# Fitting a nanobody to a strand of 8-oxo-dGTP diphosphatase

The surface covered by this nanobody is a stretch of β-strand and a neighbouring helix on 8-oxo-dGTP diphosphatase from a Porticoccaceae bacterium. A strand can offer a partner backbone hydrogen bonds as well as side chains to lean on.

Target sequence: MNVVIGIISRCNDIKIDEVLISKRPKGSLQGDLWEFPGGKIETEEAEFDALRRELKEELDINVSVAEKVLQFSHKYPEELIVFSVWYVRDFNGNATGKEGQKIAWVSCEKLKEYSFPVANTSILRWISQNI

Starting nanobody, 121 residues: EVQLVESGGGLVQAGGFLRLSCELRGSTLDNVTVAWFRQAPGKEREFVAGMGYDTLYAEFVKGRFTISRDNAKSTVYLQMSSLKPEDTAIYFCARIDDPGIIPLNGEYDYWGRGTQVTVSS

In silico complex, binder last:
């Protein structure tokens, strides 16, 4: 299965870079853990189109510029999942949890205070080295 | 000590073929990702292709280049076809000791010295 992930950053009023993370309200397999926004790439869908679609659906933002920065895979008991990670360089709108999920803008330093799935370790490493 | 040794570069006419080799001296290909990057004069180094558990190609080279490996020789190859003048660059191989990740930026632990590829029109 192929999944697209967005690293969405902003610079707050005191010049600190923050990234957007989300938490499903309930009923998800990872409902107690934070995650980065994204979702499954549809049949015949380009990765960037999937990123734009998912971020619009989940957060009500319109991505204009993003670049792919990382790919990794994680083997779950049922299947291998390939994650394509995109850094969002420019977007319009104000992010909101359109699907009822919690969202948070978190400084890169404070990300270590949040619990993420083990699969997200490489994303967190990338953020610490690049943002 | 781990060393990455590139070879196979040279001068070729547009539309031509080359095969680059990256030999991992002092180690095997087990539990690593190896990637190819390239750098044209005055430009930033850019990702070309990578191989760990999965294989990834940069969009601009997909379909023309193929990454492959020979575990017995501890060697990773980049088979280049339909070469264009814009492919002219120094090509580097790089290694990270995690086969589950393919960084597209230069966050690799080991780098070769590079091999020159020049494509004439």
């Amino acid at each position: 299965m192929n999944v697209v992930i967005g690293i969405i950053s902003r610079c707050n009023d005191i010049k600190i870079d923050e990234v957007l993370i989300s938490k499903r309200p309930k009923g998800s397999l990872q409902g107690d853990l934070w995650e980065f926004p994204g979702g499954k790439i549809e049949t015949e869908e380009a990765e960037f189109d999937a990123l734009r679609r998912e971020l619009k659906e989940e957060l009500d933002i319109n991505v204009s510029v993003a670049e792919k920065v990382l790919q990794f895979s994680h083997k779950y008991p049922e299947e291998l999942i390939v994650f394509s990670v995109w850094y969002v360089r420019d977007f319009n709108g104000n992010a909101t949890g359109k699907e009822g999920q919690k969202i948070a803008w978190v400084s890169c330093e404070k990300l270590k205070e949040y619990s993420f799935p083990v699969a997200n370790t490489s994303i967190l490493r990338w953020i610490s080295q690049n943002i | 000590e781990v060393q990455l040794v590139e070879s196979g570069g040279g001068l070729v006419q547009a539309g031509g073929f080359l095969r680059l080799s990256c030999e991992l001296r002092g180690s095997t290909l087990d539990n690593v990702t190896v990637a190819w990057f390239r750098q044209a004069p005055g430009k930033e180094r850019e990702f070309v292709a990578g191989m760990g558990y999965d294989t990834l190609y940069a969009e601009f080279v997909k379909g023309r280049f193929t990454i492959s490996r020979d575990n017995a020789k501890s060697t990773v190859y980049l088979q280049m076809s339909s070469l264009k003048p814009e492919d002219t660059a120094i090509y580097f191989c790089a290694r990270i000791d995690d086969p589950g990740i393919i960084p597209l930026n230069g966050e690799y632990d080991y780098w070769g010295r590079g091999t020159q590829v020049t494509v004439s029109s």

Residues are numbered sequentially along each chain, without an antibody numbering scheme. Every structure and outcome here is computed, and none has been confirmed by experiment.

At the start, the binder's CDR3 loop runs along target residues Lys68 to Ser73 and reaches Gln129 and Asn130 near the helix end, while CDR2 rests against target Gln71. Each mutant is built on, and compared with, the best design so far, called the parent. Mutations are always in the binder.

## CDR3 along the strand

Binder Gly100 makes a backbone hydrogen bond with target Ser73. What does Gly100Tyr do?

Prediction: affinity increases, and this mutant becomes the parent. Tyr100 keeps the hydrogen bond and also packs against Ser73, probably covering surface that glycine leaves bare.

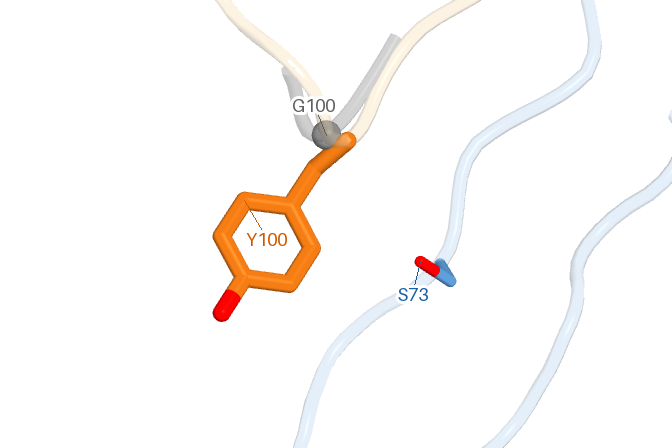
Gly100Tyr beside target Ser73, with the old side chain gray, the new one orange and target residues blue. These views use one predicted model apiece and draw its polar contacts as dashes; the text counts only contacts that most of the models share.

Tyr100 now bonds to and rests on target Ser73, while Gly106 has no consistent contact. How does Tyr100Ile with Gly106Ser fare?

Prediction: affinity decreases sharply, and no reliable complex emerges. Isoleucine may be a poor substitute for a flat ring, or the loop may need glycine's flexibility at 106.

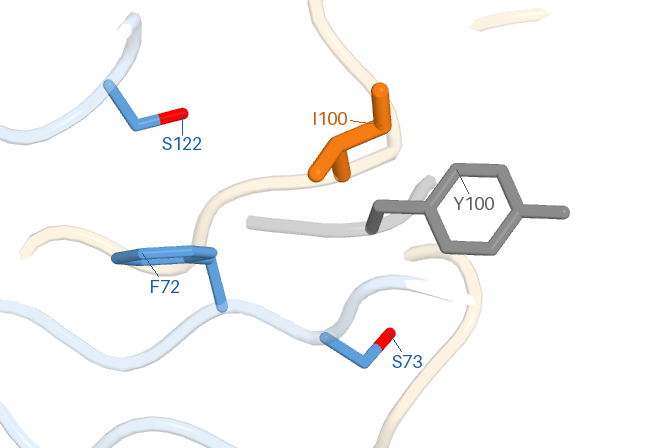
Tyr100Ile with target Phe72, Ser73 and Ser122.

Ile102 pairs its backbone with target Gln71, and Glu107 lies against target Gln129. What follows from Ile102Thr and Glu107Asn?

Prediction: a large decrease in affinity, with the binder's placement uncertain. Threonine could make the same backbone bond, so the earlier contacts do not readily explain the loss.

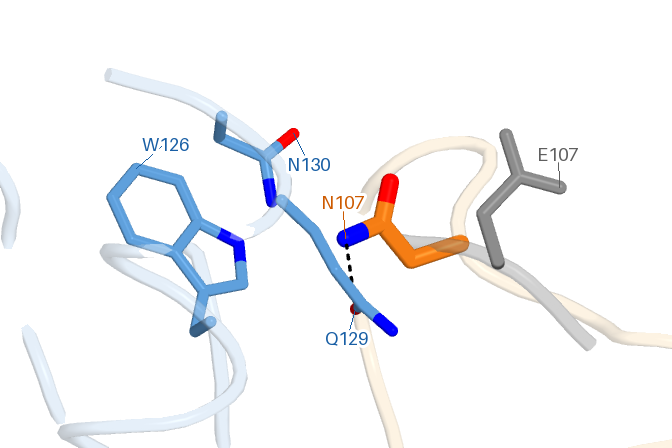
Glu107Asn with target Trp126, Gln129 and Asn130.

## CDR2 and the middle of the strand

Asp54 only grazes target Gln71, Ser73 and Val82. Leu104 sits against target Lys68, Val69 and Leu70, its backbone bonded to Val69. What happens with Asp54Thr and Leu104Phe?

Prediction: affinity falls steeply, and the model cannot settle on a binding mode. A rigid ring may not fit where leucine does, though the mutation at 54 could also be responsible.

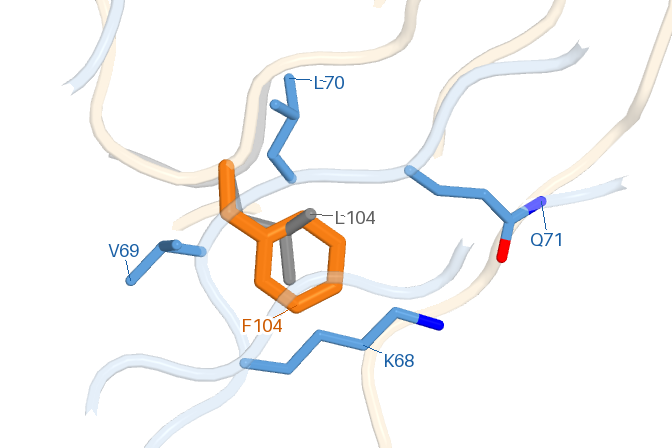
Leu104Phe with target Lys68 through Gln71.

Tyr100 covers target Ser73, and Leu104 spans target Lys68 to Leu70. What about Tyr100Trp with Leu104Val?

Prediction: affinity is essentially unchanged, so the parent stays. Trp100 preserves the Ser73 contacts, and binder Asp54 gains a hydrogen bond to target Gln71. The shorter Val104 holds Lys68 and Val69 but misses Leu70, so gains and losses may cancel.

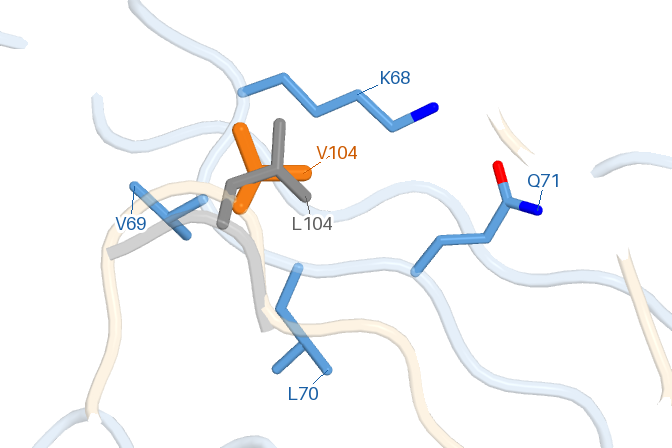
Leu104Val with target Lys68 through Gln71.

Leu56 leans on target Lys68 and Gln71, and Glu107 on target Gln129. Where do Leu56Asn and Glu107Asn lead?

Prediction: affinity decreases. Asn56 still touches Gln71 and hydrogen-bonds to Lys68, Asn107 bonds to Gln129, and binder Thr55 adds a backbone bond to Gln71. Exposed hydrogen bonds compete with water and may not repay the lost packing.

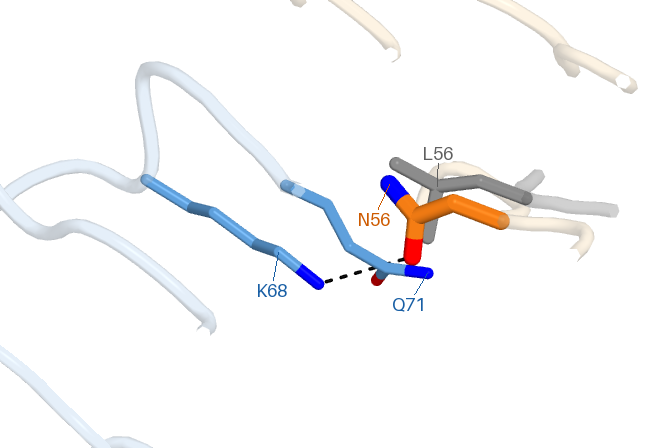
Leu56Asn with target Lys68 and Gln71.

Thr55 just brushes target Gln71, whereas Leu104 lies along target Lys68 to Leu70. What is the effect of Thr55Ile with Leu104Glu?

Prediction: there is a large drop in affinity and no dependable pose. Placing a charge against Val69 and Leu70 is plausibly costly, even with Lys68 nearby, but Thr55Ile may contribute.

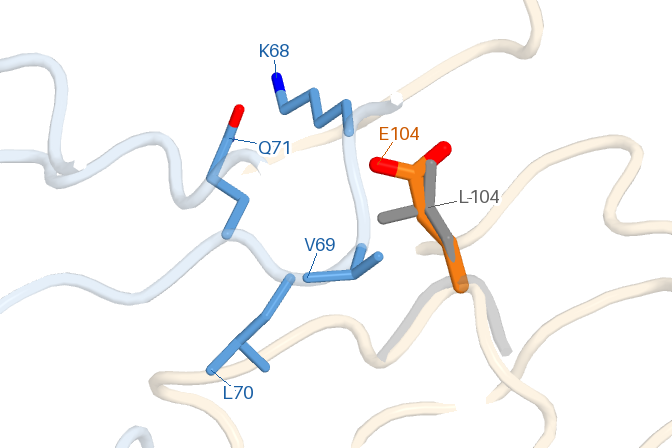
Leu104Glu with target Lys68 through Gln71, the mutant overlaid on the parent's pose.

## From Ser73 to Trp126

Ile101 rests on target Phe72. In the current parent, Asn105 touches target Val69 and hydrogen-bonds to target Trp126. How do Ile101Val and Asn105Leu compare?

Prediction: affinity increases, and both mutations carry forward. Val101 stays on Phe72. Leu105 packs on Val69, pairs with its backbone and makes a backbone hydrogen bond to Trp126, while binder Glu107 loses its packing on Gln129. Longer strand pairing may explain the gain, though neither mutation is tested alone.

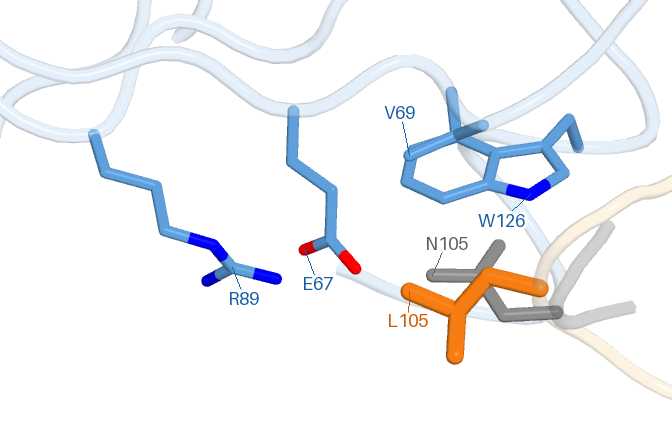
Asn105Leu with target Glu67, Val69, Arg89 and Trp126.

Leu56 contacts target Gln71, and Tyr100 lies over target Ser73. What comes of Leu56Pro and Tyr100Asp?

Prediction: affinity decreases greatly, and the binder shifts. Pro56 still meets Gln71, while Asp100 keeps the backbone bond and trades packing on Ser73 for a further hydrogen bond. Losing the ring may be the cost, or proline may distort CDR2.

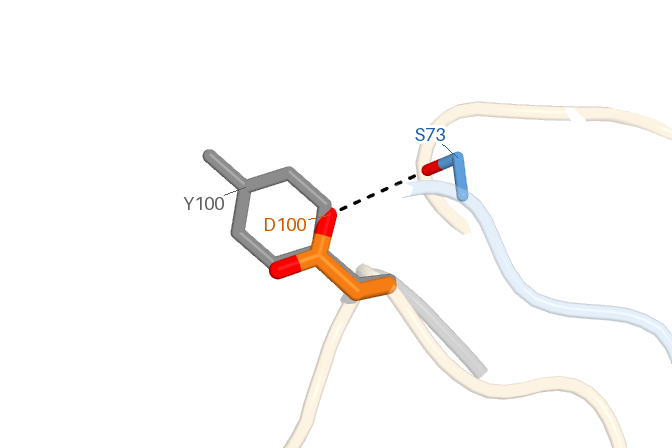
Tyr100Asp beside target Ser73.

With Tyr100 on target Ser73 and Leu104 on target Lys68 to Leu70, what do Tyr100Trp and Leu104Ile bring?

Prediction: an increase in affinity, making this the new parent. Both residues keep their predecessors' contacts. Binder Asp54 gains a hydrogen bond to Gln71, while binder Pro103 loses its packing on Leu70. Unlike the earlier valine, isoleucine reaches Leu70, which may matter, although the parent also differs between those mutants.

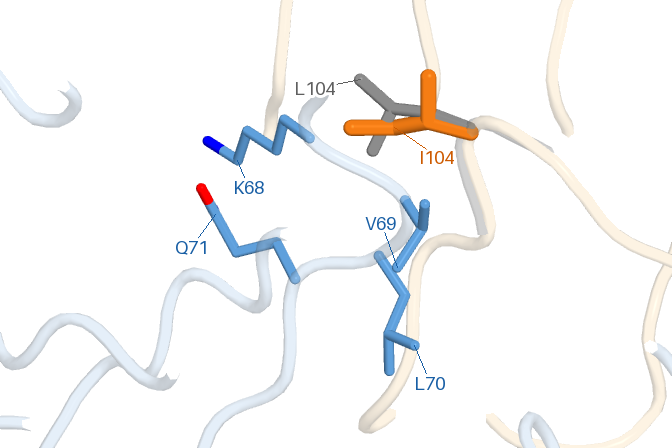
Leu104Ile with target Lys68 through Gln71.

Leu56 sits against target Gln71, and Asp98 is only marginally in contact with target Ser122. What do Leu56Trp and Asp98Ser do?

Prediction: affinity drops a long way, leaving no trustworthy complex. Tryptophan may be too bulky at 56, or Asp98 may help shape CDR3.

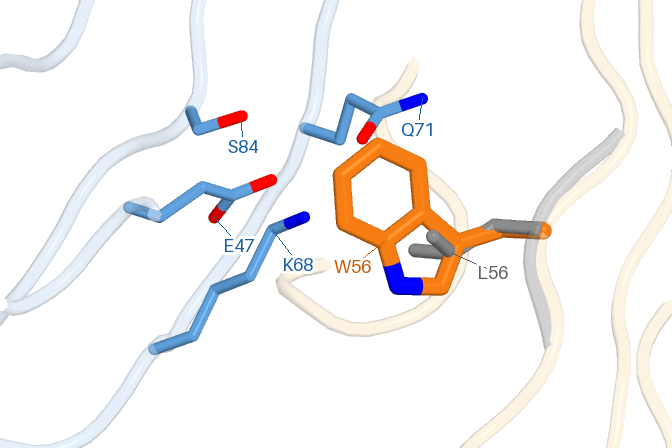
Leu56Trp with target Glu47, Lys68, Gln71 and Ser84, the mutant overlaid on the parent's pose.

Val101 touches target Phe72, and Ile104 covers target Lys68 to Leu70. How does Val101Ala with Ile104Phe turn out?

Prediction: affinity is much lower, and the binder finds no clear position. Alanine offers Phe72 less surface, and phenylalanine at 104 again accompanies a large loss, perhaps through crowding.

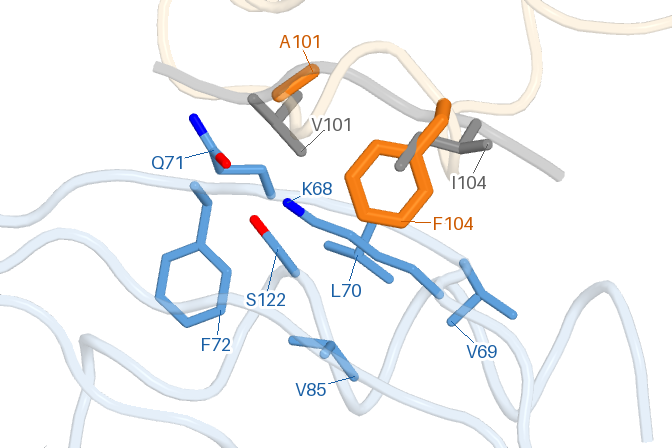
Ile104Phe and Val101Ala with target Lys68 through Phe72, Val85 and Ser122, the mutant overlaid on the parent's pose.

Trp100 holds target Ser73. Leu105 packs on target Glu67 and Val69, with backbone bonds to Val69 and Trp126. What results from Trp100Val and Leu105Glu?

Prediction: a steep decrease in affinity, with the binder in a different pose. Val100 has no lasting contact, and Glu105 forms a salt bridge with target Lys110. Repulsion from Glu67 and loss of the ring could each disfavor the original site.

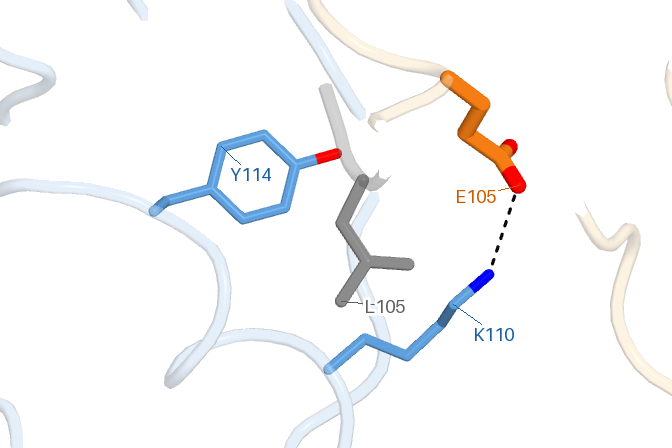
Leu105Glu with target Lys110 and Tyr114, the parent overlaid on the mutant's pose.

Leu105 lies against target Glu67 and Val69 and bonds to target Trp126. What does Leu105Tyr do alone?

Prediction: affinity decreases. Tyr105 keeps the packing and the Val69 backbone bond and adds a hydrogen bond to Glu67, but the Trp126 bond disappears. The larger ring may nudge the loop away from the helix.

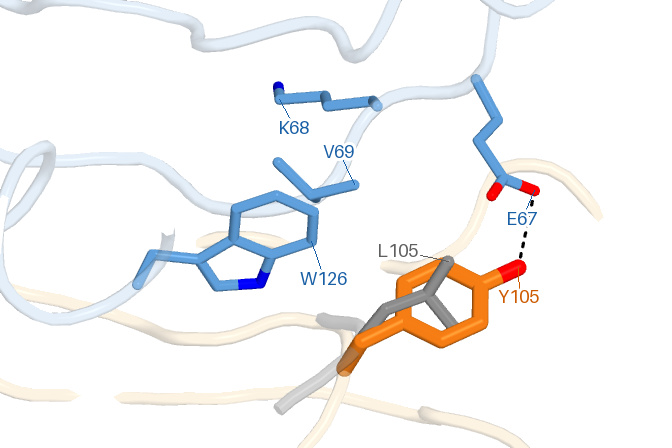
Leu105Tyr with target Glu67, Lys68, Val69 and Trp126.

## Loop backbones and the strand edge

Gly52 makes no regular target contact, while Ile104 packs along target Lys68 to Leu70. What happens with Gly52Ala and Ile104Asn?

Prediction: affinity decreases heavily, and no pose is convincing. Asparagine probably suits this greasy patch poorly, though alanine might also disturb CDR2.

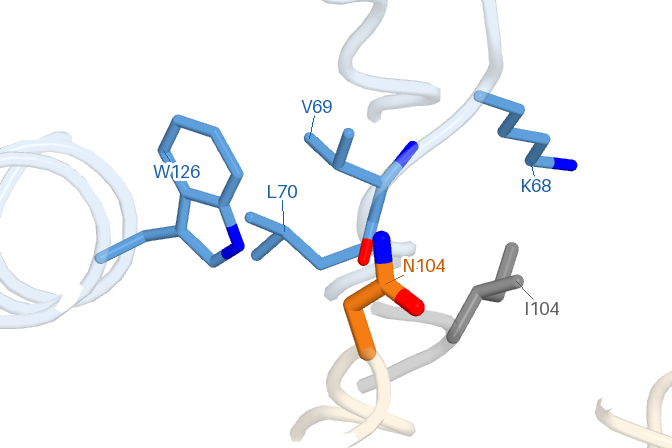
Ile104Asn with target Lys68, Val69, Leu70 and Trp126, the mutant overlaid on the parent's pose.

Trp100 rests on target Ser73 and Val101 on target Phe72. How do Trp100Gly and Val101Leu fare?

Prediction: the decrease in affinity is large. Gly100 retains only the backbone bond, Leu101 packs on target Ser122 instead of Phe72, and binder Tyr53 picks up target Lys75. The new contacts apparently cannot replace the lost ones.

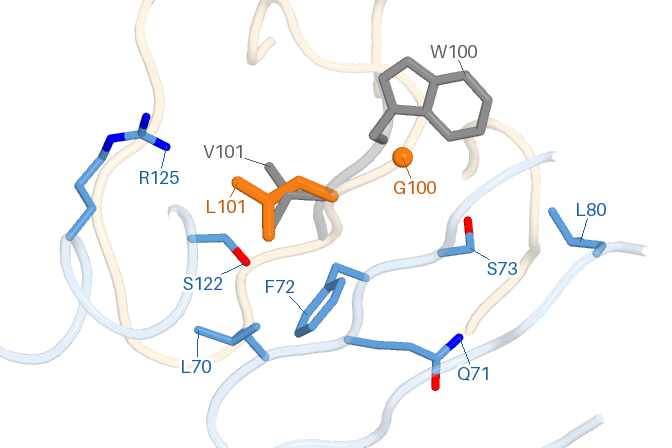
Val101Leu and Trp100Gly with target Leu70 through Ser73, Leu80, Ser122 and Arg125.

Trp100 both packs on target Ser73 and pairs with its backbone. What does Trp100Gly do by itself?

Prediction: affinity again decreases sharply. The backbone bond survives, but the packing is gone. This mutation alone is enough for a large loss, suggesting that the ring contributes much of the position's value.

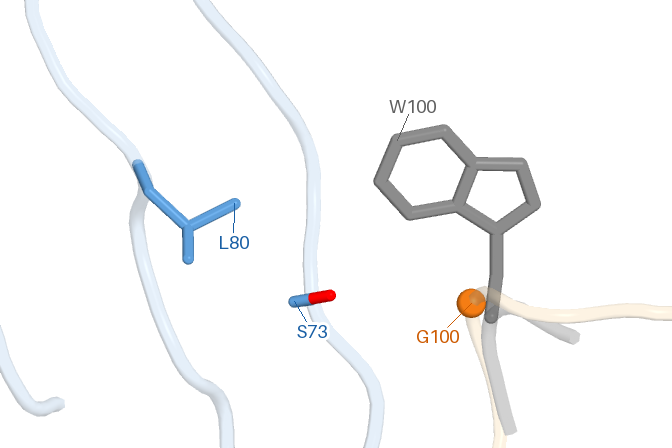
Trp100Gly with target Ser73 and Leu80.

Asp54 hydrogen-bonds to target Gln71, and Gly106 skims target Trp126 and Asn130. What follows from Asp54Pro and Gly106Pro?

Prediction: affinity falls far, with no credible complex. Proline removes Asp54's polar side chain and restricts the backbone in both loops, and either effect could be to blame.

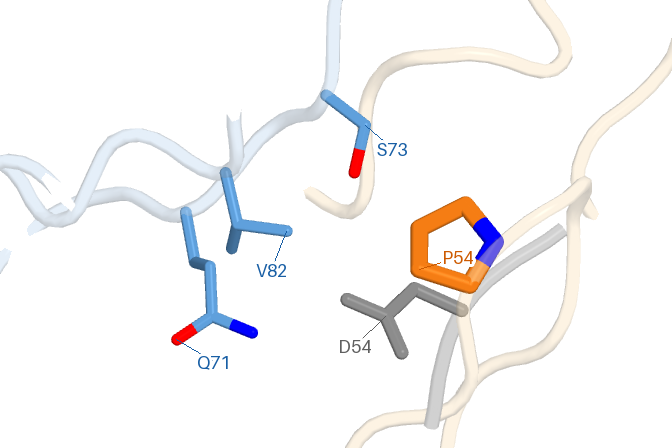
Asp54Pro with target Gln71, Ser73 and Val82.

## What this target asks of a binder

The best design is the parent made by Tyr100Trp and Leu104Ile. It differs from the start by Gly100Trp, Ile101Val, Leu104Ile and Asn105Leu, with a confidently modelled interface and much higher predicted affinity.

Final sequence: EVQLVESGGGLVQAGGFLRLSCELRGSTLDNVTVAWFRQAPGKEREFVAGMGYDTLYAEFVKGRFTISRDNAKSTVYLQMSSLKPEDTAIYFCARIDDPWVIPILGEYDYWGRGTQVTVSS

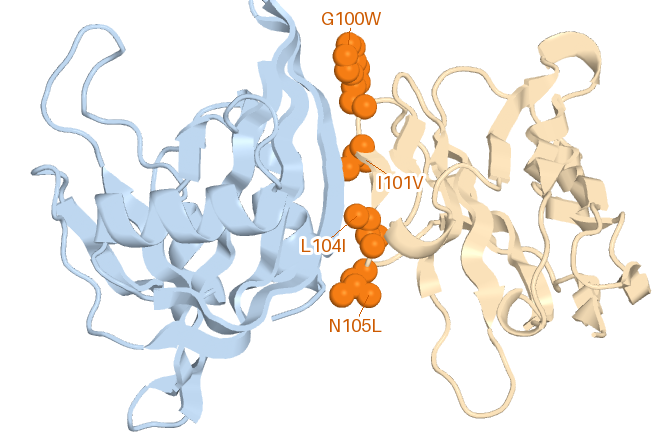
The final complex, with the target pale blue, the binder pale orange and side chains that differ from the start as orange spheres.

The predictions favor a CDR3 that pairs with the target strand, with binder residues 100, 102, 104 and 105 making backbone bonds to Ser73, Gln71 and Val69. Along it, they favor an aromatic ring at 100 over Ser73, valine or isoleucine at 101 against Phe72, isoleucine or leucine at 104 across Lys68 to Leu70, and leucine at 105 near Val69 and Trp126. Around this core, binder Asp54 and Leu56 meet target Gln71, and binder Asp109 forms a salt bridge with target Arg125.

The clearest things to avoid are glycine at 100 and tyrosine at 105, each tested alone. Paired mutations also caution, less firmly, against other nonaromatic residues at 100, aromatic or polar ones at 104, glutamate at 105, and replacing Leu56 or the loop glycines at 52 and 106. On this surface, the predictions tend to favor well-fitted packing along a paired backbone over extra side-chain hydrogen bonds.